Scientist: The target is dihydrofolate reductase from Eubacteriales: MFQVVAVDKNWGIGNDGNLLFHISEDLKNFRRLTTGKTVILGRKTLATFPNGAPLKNRRNIILSRDESYTANGADVARSVEDAVNLLKDEDSDNICVIGGESIYKQMLPLCDTAIVTKIDSQAEKSDKFFPNLDENEEWYLAEESEVMEENGIKFRFCTYKRK

The starting design is a 75-residue minibinder: MSLPELLEAIYILGDLLYATGASEEEAVANLKKLLSKNGFTADDIAGNIYEALEKNFSEQYSKEEIKRIHRKVLQ

Co-folded model of the target and the binder:
Amino acid sequence: MFQVVAVDKNWGIGNDGNLLFHISEDLKNFRRLTTGKTVILGRKTLATFPNGAPLKNRRNIILSRDESYTANGADVARSVEDAVNLLKDEDSDNICVIGGESIYKQMLPLCDTAIVTKIDSQAEKSDKFFPNLDENEEWYLAEESEVMEENGIKFRFCTYKRK
Amino acid sequence: MSLPELLEAIYILGDLLYATGASEEEAVANLKKLLSKNGFTADDIAGNIYEALEKNFSEQYSKEEIKRIHRKVLQ
Repeated sequence: MFQVVAVDKNWGIGNDGNLLFHISEDLKNFRRLTTGKTVILGRKTLATFPNGAPLKNRRNIILSRDESYTANGADVARSVEDAVNLLKDEDSDNICVIGGESIYKQMLPLCDTAIVTKIDSQAEKSDKFFPNLDENEEWYLAEESEVMEENGIKFRFCTYKRK
Repeated sequence: MSLPELLEAIYILGDLLYATGASEEEAVANLKKLLSKNGFTADDIAGNIYEALEKNFSEQYSKEEIKRIHRKVLQ
């Protein structure tokens, strides 16, 4: 199981329900990494998609403790344990966590890989964060792409792995 | 919102529609919403919208789909 996330210099991922930066190559990388796979996400993350709609060409699993919550075109898991049981027969390399903050934190102990777009800039404000893997003794930076740049914003794709 | 700012917003929308795999119908709905929220009519900017769609939607939609999206947005 792996995670996909974009972070600023302070491991920020969002502010007031919005992405911190727009980077076309990051969105292309996201689609490439997740298409044909199972994605695990929260209700708030689903709500940020165009029309609040599940991602096409991917199995969407919404993690929500609210027993009354339903989502057309997606499965709902009521706990992390429920999500694991739904996915027990799936290849773990085909399961990815795509946010938000609470879902990343809850699912991180079950993941062996995190694909992190590191944006070499600091947003003026951020109210959601990804756990800082550079300060986590259980994780190490396994791969790092060349530095790329879009509209004056430098970034790179990093693969973190669990020790 | 200025015309350059609108064209940038269409670029951002194109990337999001690509990343999510949105349908043609979803693209039309979101583009109409973007225009109306910012006080543009489709007639005010019809040529500029087509050029922006052709540039920014081509990874998600075929040339024929882009022509239909443009036509439906102008309706």

Where do they meet?

Colleague: The binder's first helix lies against target His22, the helical residues Ser24, Leu27, Lys28 and Arg31, and a loop bearing Pro50, Leu55, Lys56 and Arg58. Its second helix reaches Asn51 and Lys56 on that loop. Every structure and effect here is predicted, and none is measured.

Scientist: How does A19E affect affinity?

Colleague: Binder Ala19, in the first helix, rests against target Leu27, and its backbone hydrogen-bonds to Arg58. Predicted affinity decreases, and the variant cannot be placed reliably. A larger, charged side chain probably fits poorly beside the leucine.

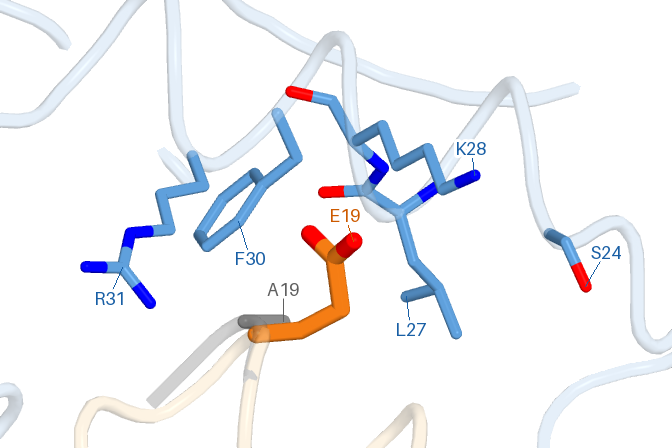
A19E laid onto the earlier pose, with the old side chain gray, the new one orange and target residues, including Leu27 and Phe30, blue. Throughout, dashed lines are the polar contacts of just the one model drawn; the text counts only contacts that most of the models share.

Scientist: What is the expected effect of L16I+L17M+A19Q+E59Y?

Colleague: In the first helix, Leu16 and Ala19 touch target Leu27, and Leu17 touches Pro50. The binder's loop residue Glu59 forms a salt bridge with Lys28. The set is expected to diminish binding. No dependable arrangement emerges, and no single mutation can be blamed.

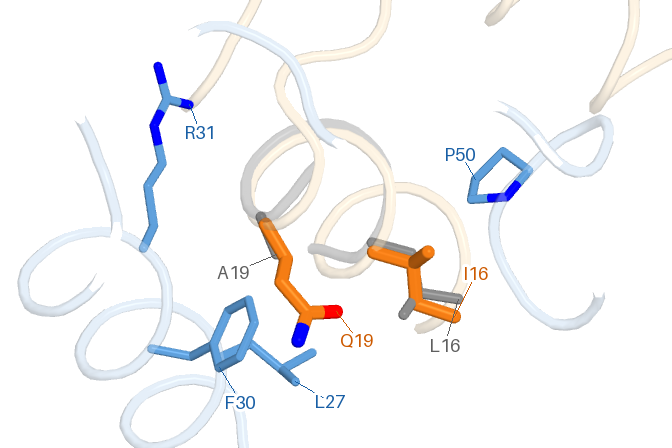
A19Q and L16I with target Leu27, Phe30, Arg31 and Pro50.

Scientist: Predict the consequence of D15S+Y18F+G21N+E26D for target engagement.

Colleague: On the first helix, Asp15 hydrogen-bonds to target His22 and Ser24, while Tyr18 lies against Lys28 and Arg31. Gly21, in the following loop, grazes the target, and second-helix Glu26 pairs with Lys56. Engagement is probably weaker, with the binder's position uncertain. Shortening the polar side chains may leave their partners out of reach.

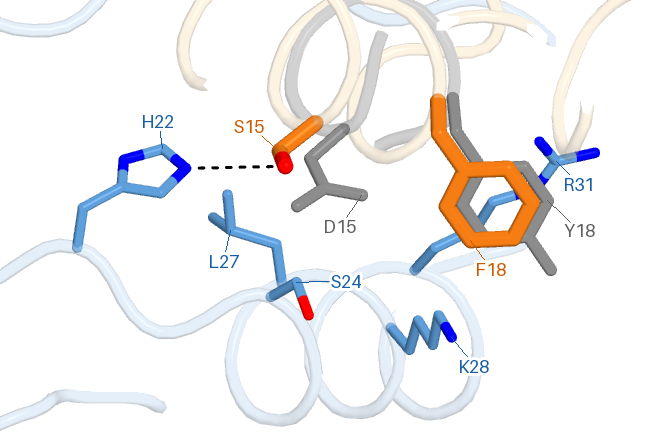
D15S and Y18F with target His22, Ser24, Lys28 and Arg31.

Scientist: Evaluate T20E.

Colleague: Binder Thr20 ends the first helix against target Pro50 and Leu55, its backbone hydrogen-bonding to Lys56 and Arg58. Computed affinity decreases. There is no trustworthy bound structure, but burying a charge in this nonpolar patch is likely costly.

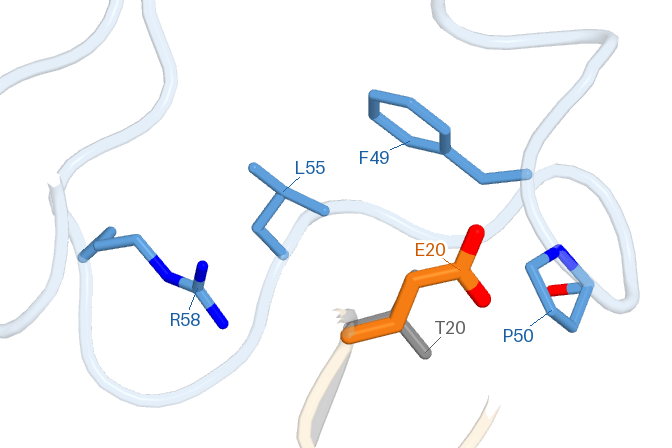
T20E laid onto the earlier pose, near target Phe49, Pro50 and Leu55.

Scientist: What should T20I+G21D+E26Y+E59I do?

Colleague: It replaces the threonine beside target Pro50 and Leu55, the glycine near Arg31, Lys56 and Arg58, and the glutamates paired with Lys56 and Lys28. It is expected to diminish binding. The new contacts are unclear, though giving up the salt bridges may contribute.

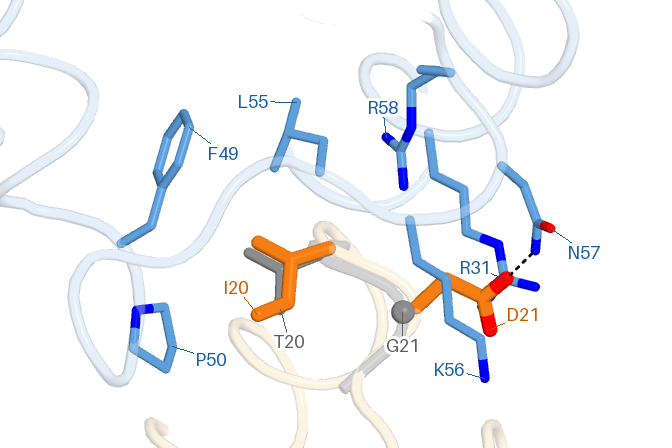
T20I and G21D with target Pro50, Leu55, Lys56 and Arg58.

Scientist: What does T20Y mean for engagement?

Colleague: This again replaces the threonine against target Pro50 and Leu55. Engagement probably does not change, so the start remains the running best. Tyrosine keeps those contacts and the backbone hydrogen bonds and reaches Phe49, while binder Asn30 meets Pro50. The patch seems to accept a ring without rewarding it.

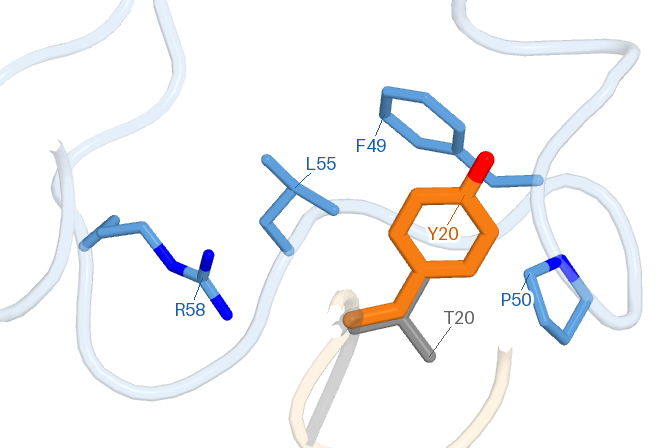
T20Y with target Phe49, Pro50, Leu55 and Arg58.

Scientist: How does affinity respond to Y11N+L16Y+L17W+T20E?

Colleague: First-helix Tyr11 touches target His22 and hydrogen-bonds to Ser24; the others cover Leu27, Pro50 and Leu55. Modelled affinity decreases, with no convincing placement. T20E is unfavorable alone, so it may explain part of this.

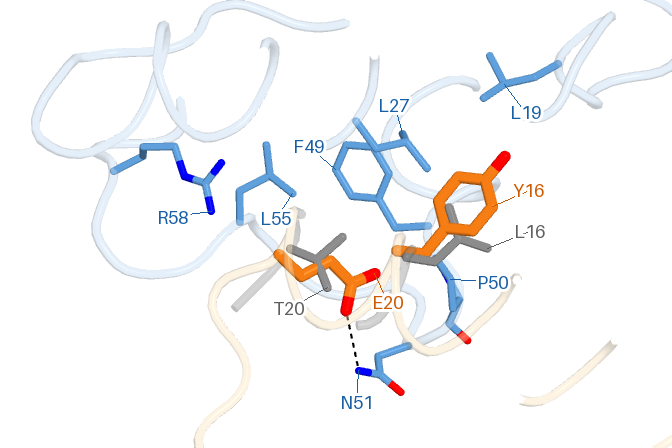
T20E and L16Y with target Leu27, Phe49, Pro50 and Leu55.

Scientist: What do you expect from I12V+D15L+L16Y+G21A?

Colleague: First-helix Ile12 touches target His22, Asp15 bonds to His22 and Ser24, Leu16 meets Leu27, and Gly21 skims the surface. Binding is expected to diminish. The geometry is unresolved, but leucine cannot make aspartate's side-chain hydrogen bonds, which may matter.

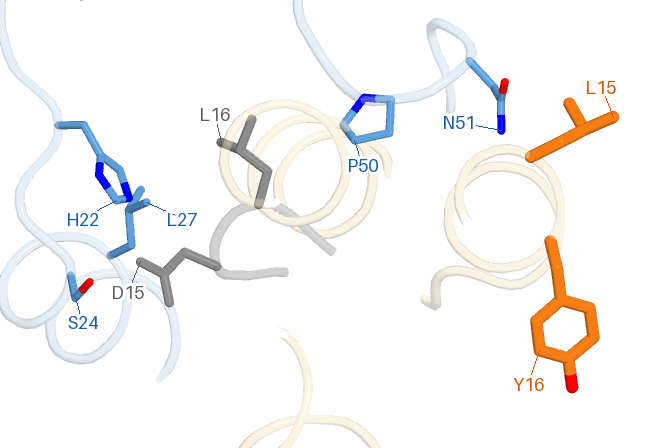
D15L and L16Y laid onto the earlier pose, near target His22, Ser24 and Leu27.

Scientist: Predict the consequence of N30A.

Colleague: Binder Asn30, in the second helix, hydrogen-bonds to target Asn51. Engagement is probably far stronger, and this becomes the running best. Alanine only brushes Pro50 and Asn51, but binder Leu16 now meets Pro50, and Glu26 gains a backbone hydrogen bond with Asn51. The smaller side chain may let the target loop settle against the binder, outweighing the lost bond.

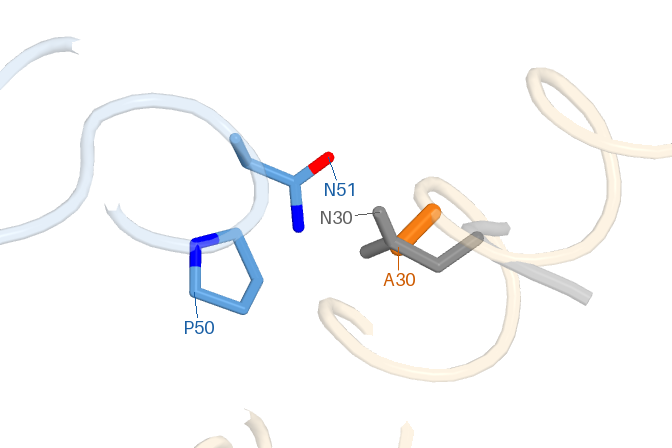
N30A with target Pro50 and Asn51.

Scientist: With N30A kept, evaluate Y11R+I12R+L17A+E26N.

Colleague: Here binder Tyr11 hydrogen-bonds to target Ser24 and Asn151 and, like Ile12, touches His22. Leu17 meets Pro50, and Glu26 holds Asn51 and Lys56. Predicted affinity increases, so all four are carried forward.

Arg11 bonds to Ser24, Arg12 lies against His22, Ala17 scarcely reaches Pro50, and Asn26 nestles against Asn51 with a hydrogen bond. Binder Ala22 and Ala30 now contact Pro50, and Ala29 meets Asn51, while Leu16 leaves Leu27. A closer fit around the target loop may explain the gain, but this trial isolates no mutation.

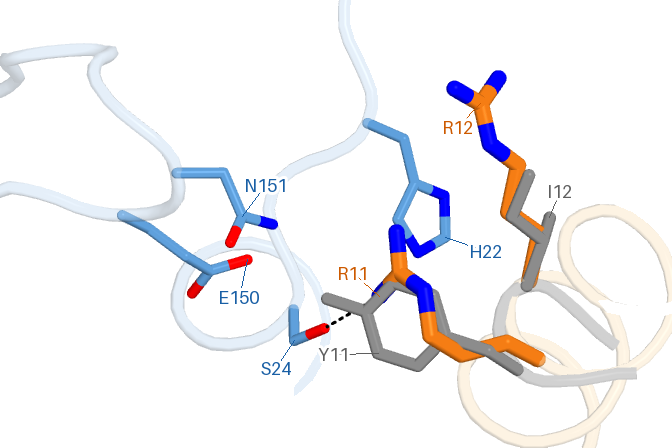
Y11R and I12R with target His22, Ser24, Glu150 and Asn151.

Scientist: What is the expected effect of L16P+T20S+N26F+A29I?

Colleague: Binder Leu16 touches target Pro50, Thr20 now spans Phe49, Pro50 and Leu55, and second-helix Asn26 and Ala29 meet Asn51. Binding is expected to diminish sharply, and no reliable complex emerges. Proline may disrupt the first helix, while bulkier residues could crowd Asn51.

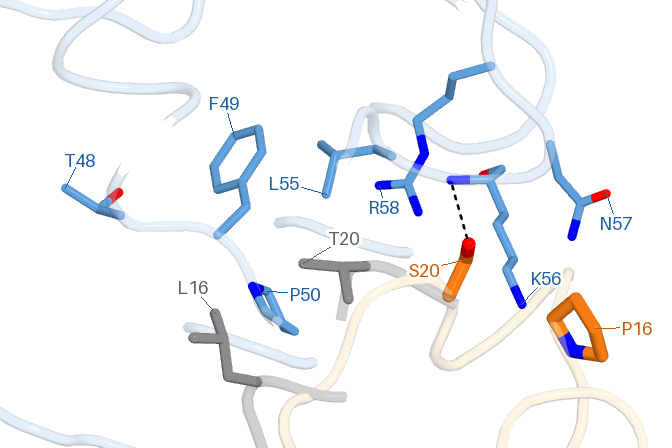
T20S and L16P with target Phe49, Pro50 and Leu55.

Scientist: Does R12K alter engagement?

Colleague: Binder Arg12 lies against target His22. There is probably no change, so arginine stays. Lysine keeps that contact, although binder Arg11 loses its bond to Ser24. Either long side chain seems able to cover the histidine.

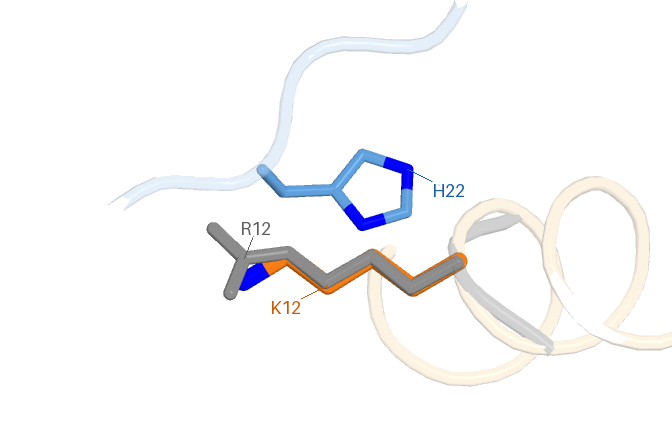
R12K with target His22.

Scientist: How does R12P+L16V+Y18V+A19L affect affinity?

Colleague: In order, these first-helix residues touch target His22, Pro50, Lys28 with Arg31, and Leu27. Computed affinity decreases greatly. Pro12 and Val16 keep their partners, Leu19 adds Phe30, and Asp15 gains Leu27. However, Val18 retains only the backbone bond to Arg31, and binder Arg11 and Asp15 both lose Ser24. Those losses and a proline within the helix plausibly outweigh the additions.

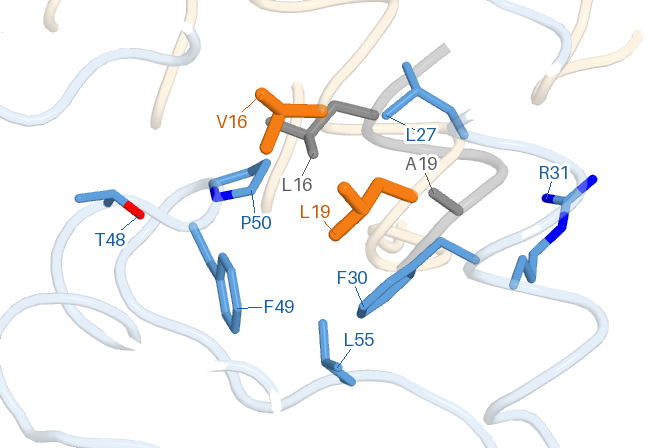
A19L and L16V with target Leu27, Phe30 and Pro50.

Scientist: What should A29H do to binding?

Colleague: Binder Ala29 sits against target Asn51. The mutation is expected to have no effect and is not kept. Histidine preserves the contact and adds a hydrogen bond, which may merely replace one with water.

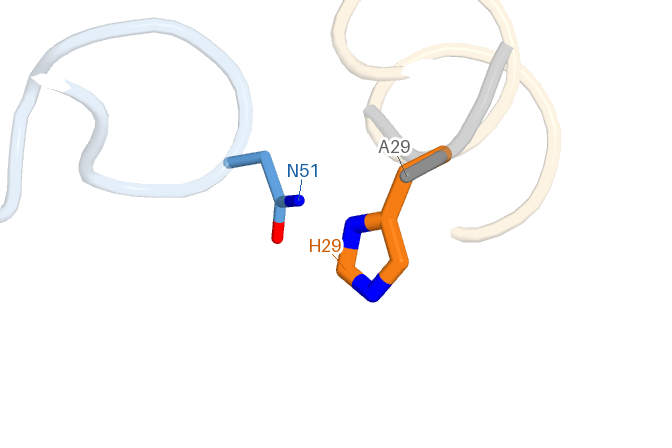
A29H with target Asn51.

Scientist: Predict the consequence of E59Y.

Colleague: Binder Glu59 forms the salt bridge with target Lys28. Engagement is probably unchanged, and glutamate stays. Tyrosine lies along the lysine and hydrogen-bonds to it, apparently a fair exchange for the charge pair.

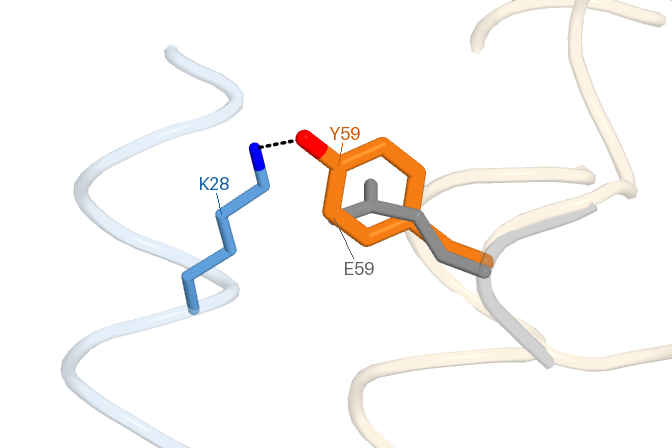
E59Y with target Lys28.

Scientist: Evaluate N26E.

Colleague: Binder Asn26 touches and hydrogen-bonds to target Asn51. No discernible effect on affinity is predicted, so asparagine remains. Glutamate touches Asn51 and Ala53 and restores the Lys56 salt bridge, which seems to offset the lost hydrogen bond.

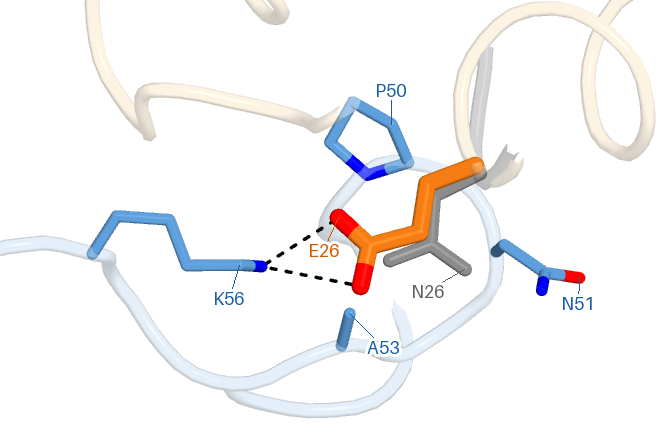
N26E with target Asn51, Ala53 and Lys56.

Scientist: What is the expected effect of T41N?

Colleague: Thr41 sits in a binder loop and makes no lasting contact with the target. The mutation is expected to enhance binding and joins the running best. Asn41 has no consistent target partner either, so the contacts do not explain this.

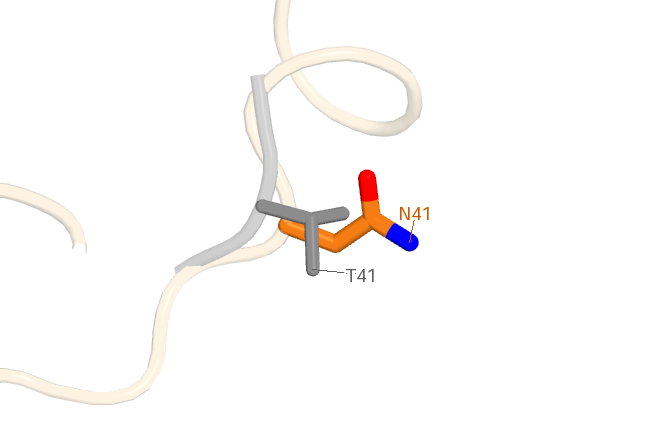
T41N, with no target residue close enough to draw.

Scientist: Which design comes out best overall?

Colleague: The one carrying Y11R+I12R+L17A+E26N+N30A+T41N, predicted to bind far better than the start, with a confidently modelled interface: MSLPELLEAIRRLGDLAYATGASEENAVAALKKLLSKNGFNADDIAGNIYEALEKNFSEQYSKEEIKRIHRKVLQ

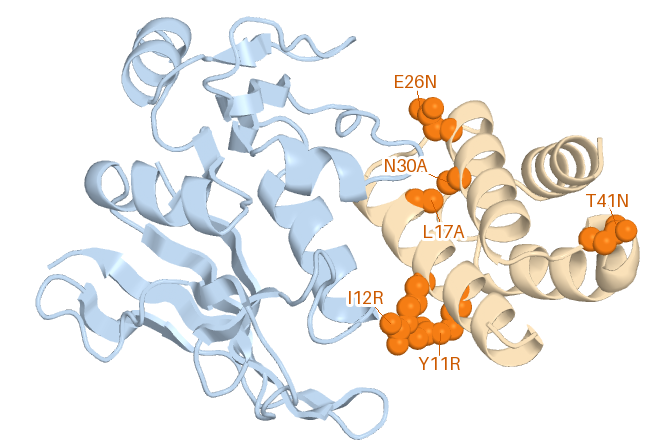
The whole final complex, with the target pale blue, the binder pale orange and side chains that differ from the start as orange spheres.

Scientist: So what does this target want from a binder?

Colleague: The predictions favor a close, mostly nonpolar fit around target Pro50, supplied by binder Leu13, Leu16, Thr20, Ala22 and Ala30. The clearest single preference is for small alanine over asparagine at position 30. Beside target Asn51, position 26 accepts asparagine or glutamate, and position 29 alanine or histidine.

Along the first helix, the favored design has a long side chain at 12 against target His22, aspartate at 15 bonding to His22 and Ser24, an aromatic ring at 18 against Lys28 and Arg31, and alanine at 19 against Leu27. Position 20 takes threonine or tyrosine, with the backbone at this helix end holding Lys56 and Arg58. Farther along the binder, glutamate or tyrosine at 59 serves Lys28, and Gln60 bonds to Arg31. Asparagine at 41 is favored for no evident reason.

The predictions argue against glutamate at 19 or 20, beside the target's nonpolar side chains. Prolines in the first helix, bulk at 19 and replacing Asp15 or Tyr18 also look risky, though that evidence comes only from combined mutations.